User: The target is a DUF4864 domain-containing protein from Gammaproteobacteria, possibly just one domain of it, and the design is a 79-residue minibinder.

Target sequence: MNKLFGILLLTLVFNVSADTLKNITDTRNLSDKMVKHFILKEFQKGINIAKPYWPLAPVELDSLVNQIEGQWPIVDQRFGKAIDSDFVKKEVIGSSFIRYYYLHKFQKHAIYWQITFYKPKDEWVLNNLLFLDTLDTLFELQE

Starting binder: MKVKYIRVFAYKFSPDKYFVNYFDADPTDPDGKAKLLDARWVSKEELEELKKEFPNIVPKFSSSFSFGFSESFLYEKEE

Predicted complex (target, then binder):
């Protein structure tokens, strides 16, 4: 009796803790880790660590990785070898949205990653991920 | 697995080139069990042939787009 009850309780606790990010620091730490993988062309790994916190069907996340990988030969051809990343800035919409911007630097040019989180109540979920070459957006977002 | 849905991304750097995702079920259903069966670049001509099998546009909101993708549409298989 007690052993079966204990097993069920552990399963429930595990599932709850895997669905949201507790605070703003956790959103930044996750984003930093994702971009570190992206610099290394480890797109699946970078998305895998985000999956628990992203309320999308797993197939949509698989599609996202394929969209990145499908385009990356063009990125490599245009911009050369990846070098490193720089955190650029954080934007907010009230207390409900946080968006982080990272430069992804190549030998010839840079793109940026845009990672957005949403807080529907008290905790954060991943909302969106993009990479773009339109640097004018970053210039317009100056303090 | 049989393909029942395709998602087609237009590419801003080449109007004759599309990126297509192939699914065995509706990928936007949060409770569904859709799988991504394939993803590949296709020509405009290949896309027109695919649309004969997948004629119905599903009225779903597209996600935001990275880099060269400008818009996407989800299509359901006839029958």
């Amino acid at each position: 009796m007690n052993k079966l009850f204990g097993i069920l309780l552990l399963t429930l606790v595990f599932n709850v803790s895997a669905d949201t990010l507790k605070n703003i620091t956790d959103t930044r730490n996750l984003s930093d880790k994702m971009v570190k993988h992206f610099i290394l062309k480890e797109f699946q790994k970078g998305i895998n660590i985000a999956k628990p916190y992203w309320p999308l069907a797993p197939v949509e996340l698989d599609s996202l990785v394929n969209q990145i990988e499908g385009q990356w030969p063009i990125v490599d051809q245009r911009f050369g070898k990846a070098i490193d990343s720089d955190f650029v800035k954080k934007e907010v919409i009230g207390s409900s949205f946080i968006r982080y911007y990272y430069l992804h630097k190549f030998q010839k040019h840079a793109i940026y990653w845009q990672i957005t989180f949403y807080k529907p109540k008290d905790e954060w979920v991943l909302n969106n991920l993009l990479f773009l070459d339109t640097l004018d957006t970053l210039f317009e977002l100056q303090e | 697995m049989k393909v029942k849905y395709i998602r087609v991304f237009a590419y801003k750097f080449s109007p004759d080139k599309y990126f297509v995702n192939y699914f065995d079920a509706d990928p936007t259903d949060p409770d569904g069990k859709a799988k991504l069966l394939d993803a590949r670049w296709v020509s405009k001509e290949e896309l027109e042939e695919l649309k004969k099998e997948f004629p119905n546009i599903v009225p779903k909101f597209s996600s935001s787009f990275s880099f060269g993708f400008s818009e996407s549409f989800l299509y359901e298989k006839e029958e």

What does the site look like?

Advisor: It combines a helical stretch of the target, from V59 to F79, with a strand around F131. The binder's sheet lays aromatic side chains against the helical part, while a binder loop carrying F67 reaches both parts. All structures and binding changes described here are computational predictions rather than experimental observations. Each variant is compared with the parent, the best design up to that point.

User: What does F13Y do to the binder?

Advisor: F13Y is expected to reduce affinity. Binder loop residue F13 rests against target R78. Tyrosine adds only a hydroxyl, but the variant cannot be placed reliably on the target, so the contacts offer no explanation.

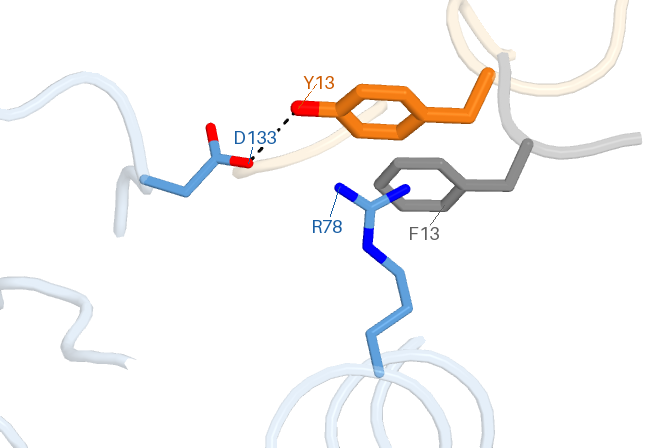
F13Y is shown with target R78 and D133, with the old side chain gray, the new one orange and target residues blue. Here and below, any dashes link polar atoms that lie close in one sampled model; some don't hold up in repeat predictions, and the text doesn't count them.

User: What about F19R/L36K/F67Y?

Advisor: This combination is predicted to be very harmful. In the parent, strand residue F19 covers target N66, Q67 and G70, and loop residue L36 meets target D62 and N66. Binder F67 nestles among target residues including V75, F79 and F131. The variant has no dependable bound arrangement. Burying two charges and a hydroxyl may be costly, though their effects cannot be separated.

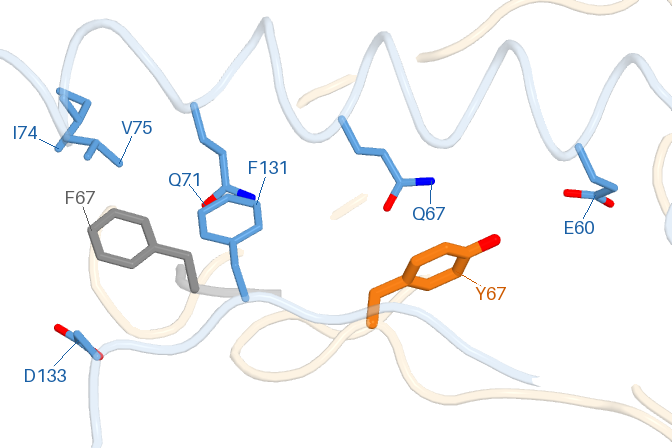
F67Y is shown near target Q71, V75 and F131, with the variant laid onto the parent's pose.

User: And S70L?

Advisor: S70L is predicted to be harmful. Binder S70, in the fourth strand, makes no lasting contact with the target, and the variant's placement is uncertain. An indirect effect on the neighboring binder loop is possible, but no contact shows it.

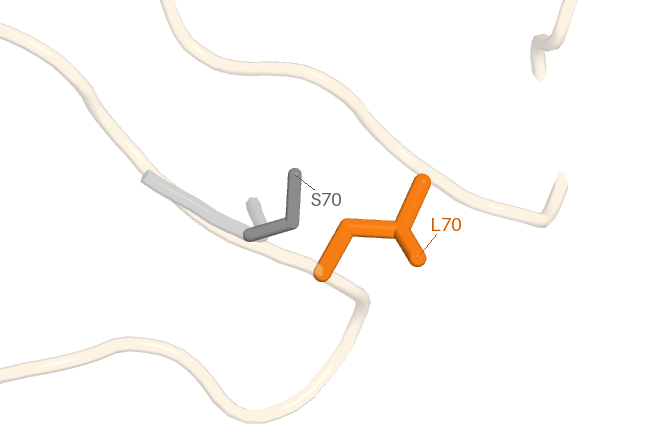
S70L is shown with no target residue close enough to draw.

User: How does F13Y/P30L/A39G fare?

Advisor: It is expected to enhance affinity and becomes the parent. Binder Y13 trades the contact with target R78 for a hydrogen bond to D133. Binder loop residue L30 grazes target A57, where proline had no steady contact, and G39, in the third strand, keeps only a faint touch on target N66.

Elsewhere, binder N21 gains a hydrogen bond to target N66, and binder W41 reaches target I74, while binder Y11, S64 and S66 lose interactions with target Q71, L130 and F131, respectively. Since F13Y alone is predicted to be harmful, its effect may depend on its companions, and no single replacement earns the credit.

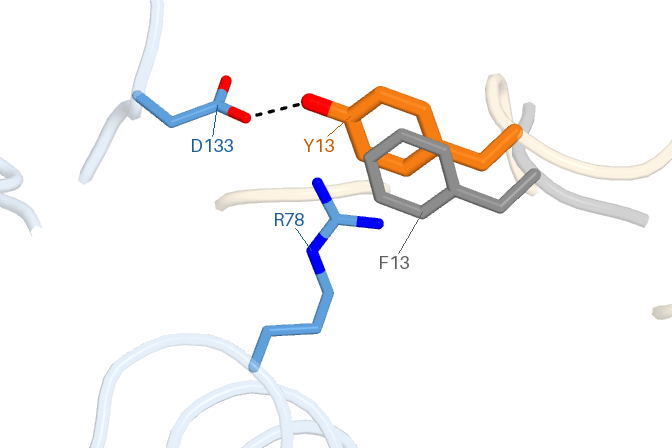
F13Y is shown with target R78 and D133.

User: What happens with G32F on this parent?

Advisor: G32F is expected to reduce affinity sharply. Binder G32 lies in a loop that skims target A57 and P58, and with phenylalanine no reliable complex emerges. The loop may accommodate this hydrophobic side chain poorly.

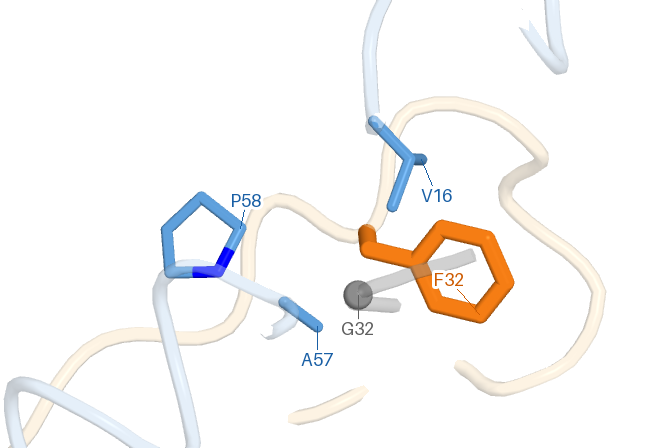
G32F is shown with target V16, A57 and P58.

User: What about D29T/A34M/L36A?

Advisor: These replacements together are predicted to be very harmful. The binder's loop residues D29, A34 and L36 respectively brush target A57, rest on V59 and lie against D62 and N66. The variant's position is unresolved. Methionine might crowd its neighbor while alanine leaves a gap, but neither effect is isolated.

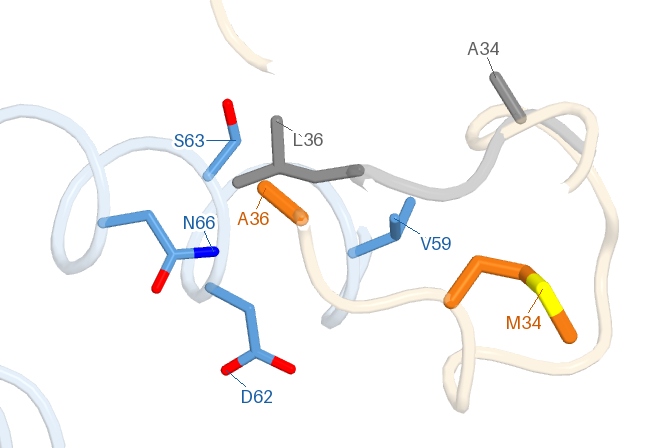
L36A and A34M are shown with target V59, D62, S63 and N66.

User: And F65R?

Advisor: F65R is predicted to be harmless but brings no clear gain, so the parent stays. Either side chain at this binder loop position only grazes target L130, which may be why such different chemistry is tolerated.

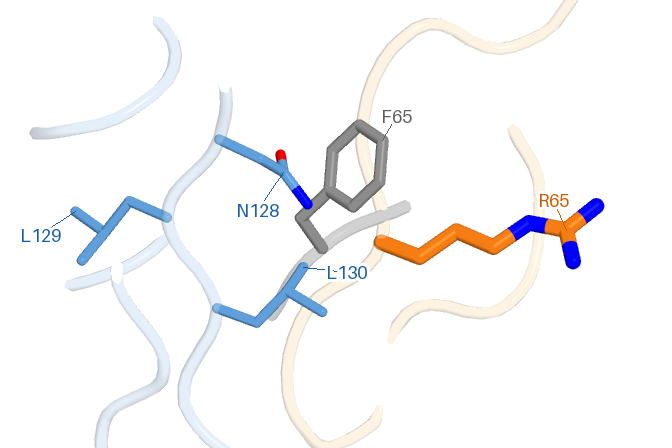
F65R is shown with target N128, L129 and L130.

User: What does F23D do?

Advisor: It is expected to reduce affinity. Binder F23, in the second strand, covers target V59 and S63. Aspartate hydrogen-bonds to that serine but leaves the valine. The binder shifts, and its F67 loses target Q71 and V75 while gaining L64. A polar bond seems a poor exchange for the ring's nonpolar cover.

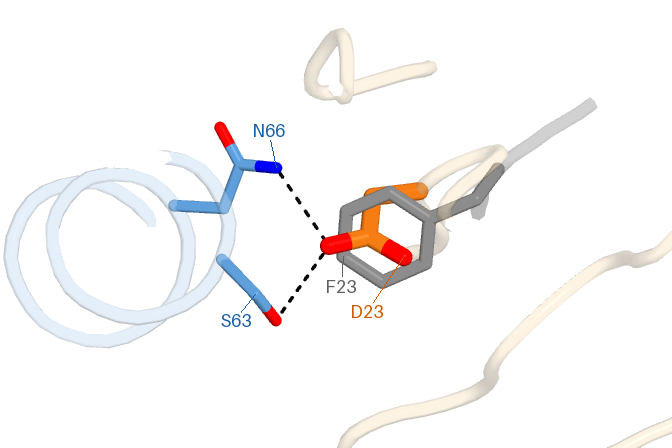
F23D is shown with target S63 and N66, with the parent laid onto the new pose.

User: How about G32V?

Advisor: G32V is predicted to be strongly harmful. Glycine's light contact with target A57 and P58 gives way to an uncertain placement. Even this smaller hydrophobic side chain may disturb the binder loop.

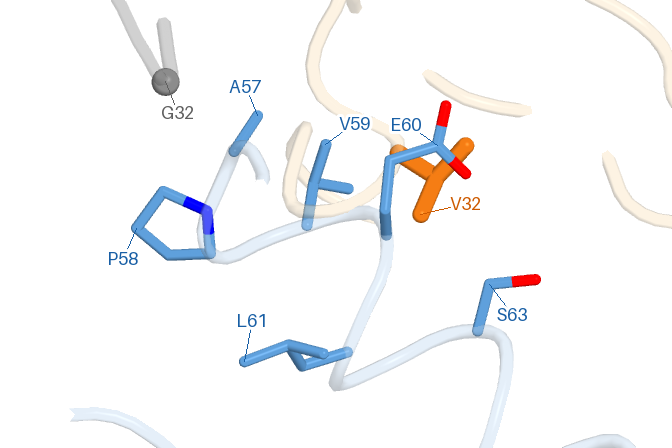
G32V is shown near target A57, P58 and V59, with the variant laid onto the parent's pose.

User: What is the effect of W41A?

Advisor: W41A is expected to reduce affinity. From the binder's third strand, W41 lies across target G70, Q71 and I74 and hydrogen-bonds to the backbone of that glycine. Alanine keeps none of this, and the binder moves. Glycine leaves an open patch on a helix, which probably suits a broad ring carrying a hydrogen-bond donor.

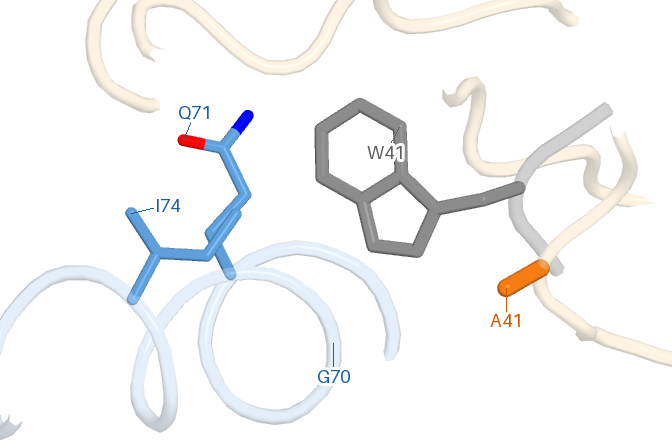
W41A is shown with target G70, Q71 and I74.

User: And N21Q?

Advisor: N21Q is predicted to be helpful, and this variant becomes the parent. Binder N21, in the second strand, hydrogen-bonds to target S63 and N66. Glutamine keeps those bonds, adds one to the serine's backbone and sits snugly against it. Binder R7 also gains a bond to target S63. The extra methylene probably gives the same amide a better reach.

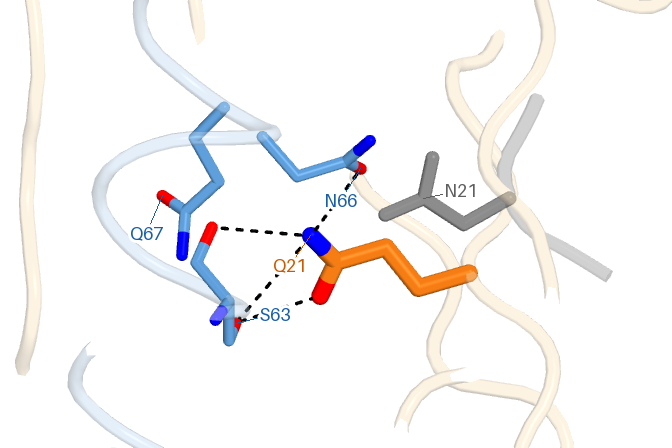
N21Q is shown with target S63, N66 and Q67.

User: How does A34F/W41R/F69T compare?

Advisor: It is expected to reduce affinity greatly. In the parent, binder A34 meets target V59, binder W41 covers the patch around target G70, and binder loop residue F69 lies against target Q67 and Q71. The variant finds no trustworthy placement. Losing both rings and enlarging the alanine could each contribute.

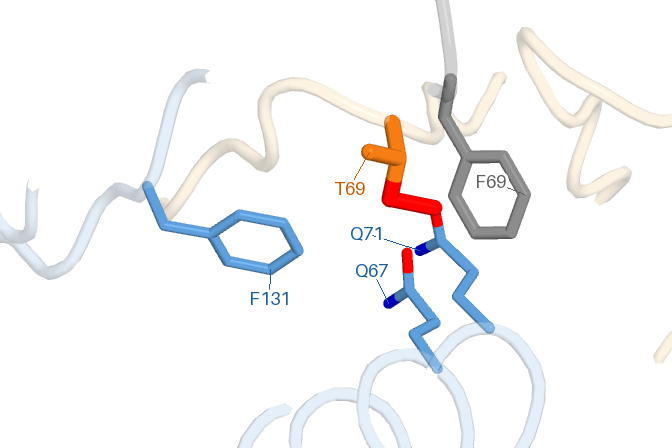
F69T is shown with target Q67, Q71 and F131.

User: What about F19K?

Advisor: F19K is predicted to be very harmful. The binder's ring lies against target N66 and G70, whereas lysine only hydrogen-bonds to the asparagine. The binder shifts, and its W41 loses the backbone bond to target G70 along with contact with Q71 and I74. The phenylalanine may therefore help seat the tryptophan as well as cover the helix.

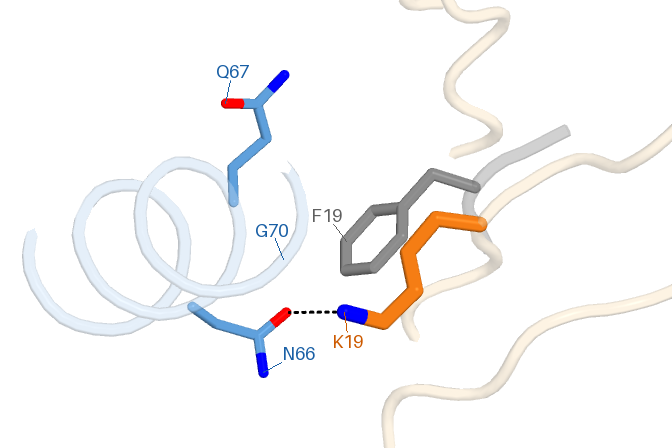
F19K is shown with target N66, Q67 and G70.

User: And K12I/A34V/F69L?

Advisor: This set is expected to reduce affinity substantially. Binder loop residue K12 forms a salt bridge with target D133, which isoleucine cannot make. The other replacements put more bulk beside target V59 and remove the ring against target Q67 and Q71. With no reliable complex for the variant, the main cause stays open.

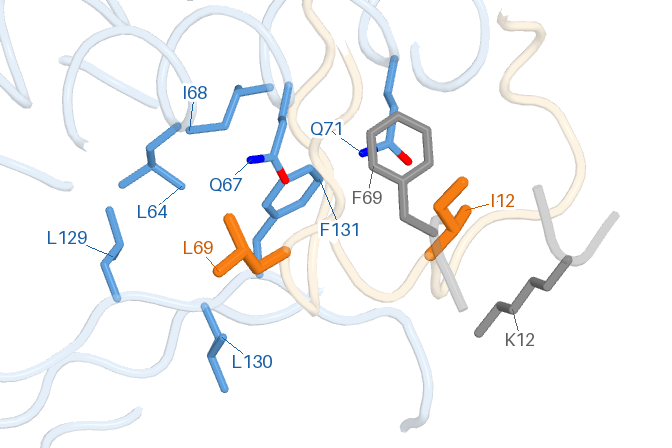
F69L and K12I are shown with target Q67, Q71 and F131, with the variant laid onto the parent's pose.

User: What does G32H do?

Advisor: G32H is predicted to be harmless, with little change either way, and is not carried forward. Binder G32 brushes target N15 and A57, while histidine makes no steady contact. Size alone therefore cannot explain the phenylalanine and valine results. The more polar histidine may face solvent comfortably, although this parent also differs by N21Q.

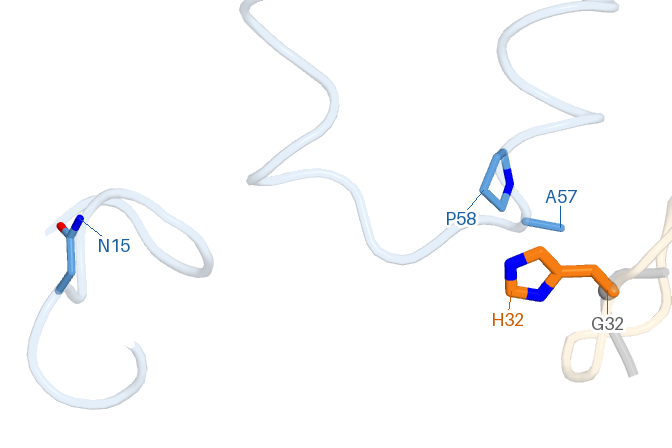
G32H is shown with target N15, A57 and P58.

User: How about F9E/F19L/F67W?

Advisor: The combination is predicted to be severely harmful. Binder E9, in the first strand, retains the contact with target Q67, and binder L19 meets that glutamine instead of target N66 and G70. Binder W67 leaves target V75, F79 and I111 for L64 and I68, and hydrogen-bonds to target Q67. It still touches target F131 but loses the backbone bond there. The larger ring may not fit the original niche, though any of these replacements could drive the accompanying shift of the binder.

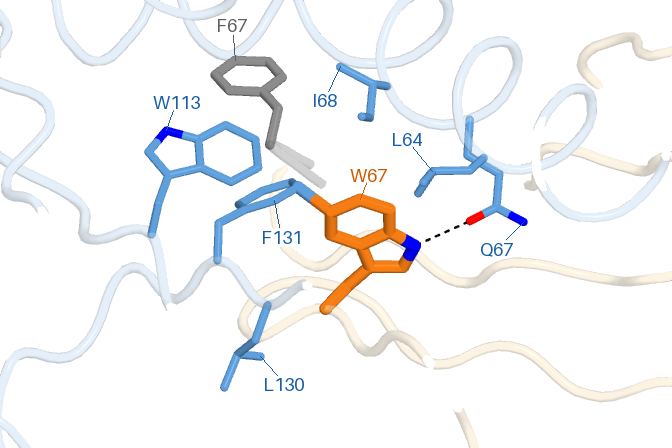
F67W is shown with target L64, Q67, I68 and F131, with the parent laid onto the new pose.

User: What happens with R7A?

Advisor: R7A is expected to enhance affinity and joins the parent. Binder R7, in the first strand, forms a salt bridge with target E60 and a hydrogen bond to S63, while alanine has no lasting contact. These losses do not explain the gain. Perhaps ordering and desolvating the arginine costs more than its bonds return.

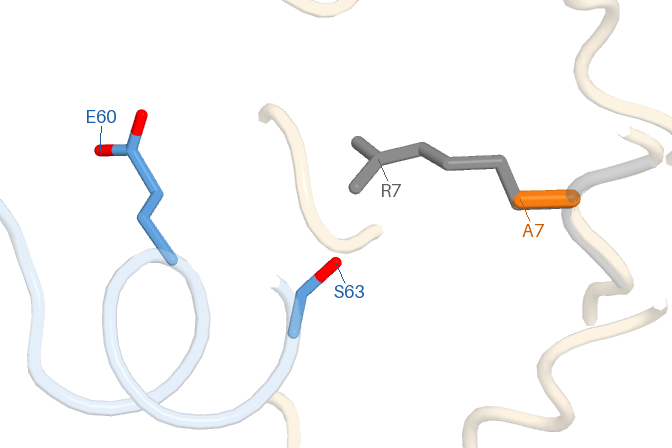
R7A is shown with target E60 and S63.

User: And S14D?

Advisor: S14D is predicted to be harmless, leaving affinity about the same, so the parent is retained. Neither residue at this binder loop position steadily engages the target.

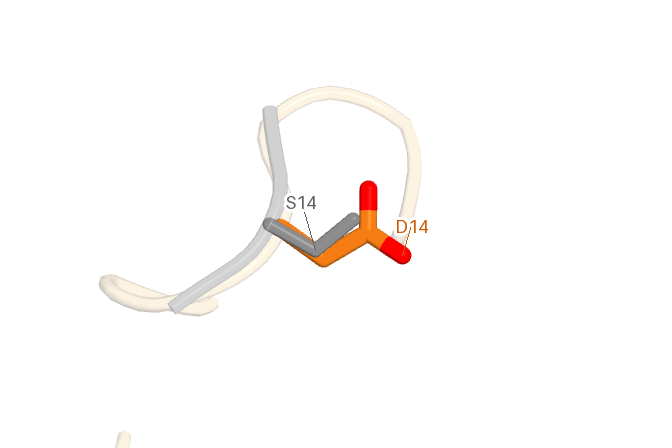
S14D is shown with no target residue close enough to draw.

User: Which design is best overall, and what does this target want?

Advisor: The best carries R7A/F13Y/N21Q/P30L/A39G. It is expected to enhance affinity greatly over the start, and its interface is predicted with confidence.

Final binder: MKVKYIAVFAYKYSPDKYFVQYFDADPTDLDGKAKLLDGRWVSKEELEELKKEFPNIVPKFSSSFSFGFSESFLYEKEE

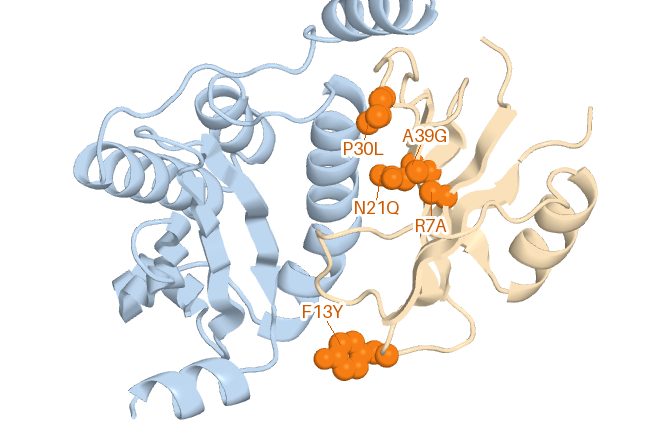
The whole final complex is shown with the target pale blue, the binder pale orange and side chains that differ from the start as orange spheres.

The predictions favor an aromatic face against the target's helical stretch. Single replacements support binder F19 over target N66 and G70, binder F23 on target V59, and binder W41 across target G70, Q71 and I74. Binder F67 sits among target V75, F79, I111 and F131, and binder F9 and F69 cover target Q67, though these rings are changed only in combinations.

Among polar contacts, the predictions favor glutamine at binder position 21, reaching target S63 and N66. Binder K12 and Y13 pair with target D133, but their individual benefit is unproven. Alanine is preferred to arginine at binder position 7, so a salt bridge is not always worth keeping.

Within the binder, the predictions tolerate S14D, G32H and F65R. They argue against putting lysine at 19 or aspartate at 23, trimming W41 to alanine, and placing phenylalanine or valine at 32 or leucine at 70.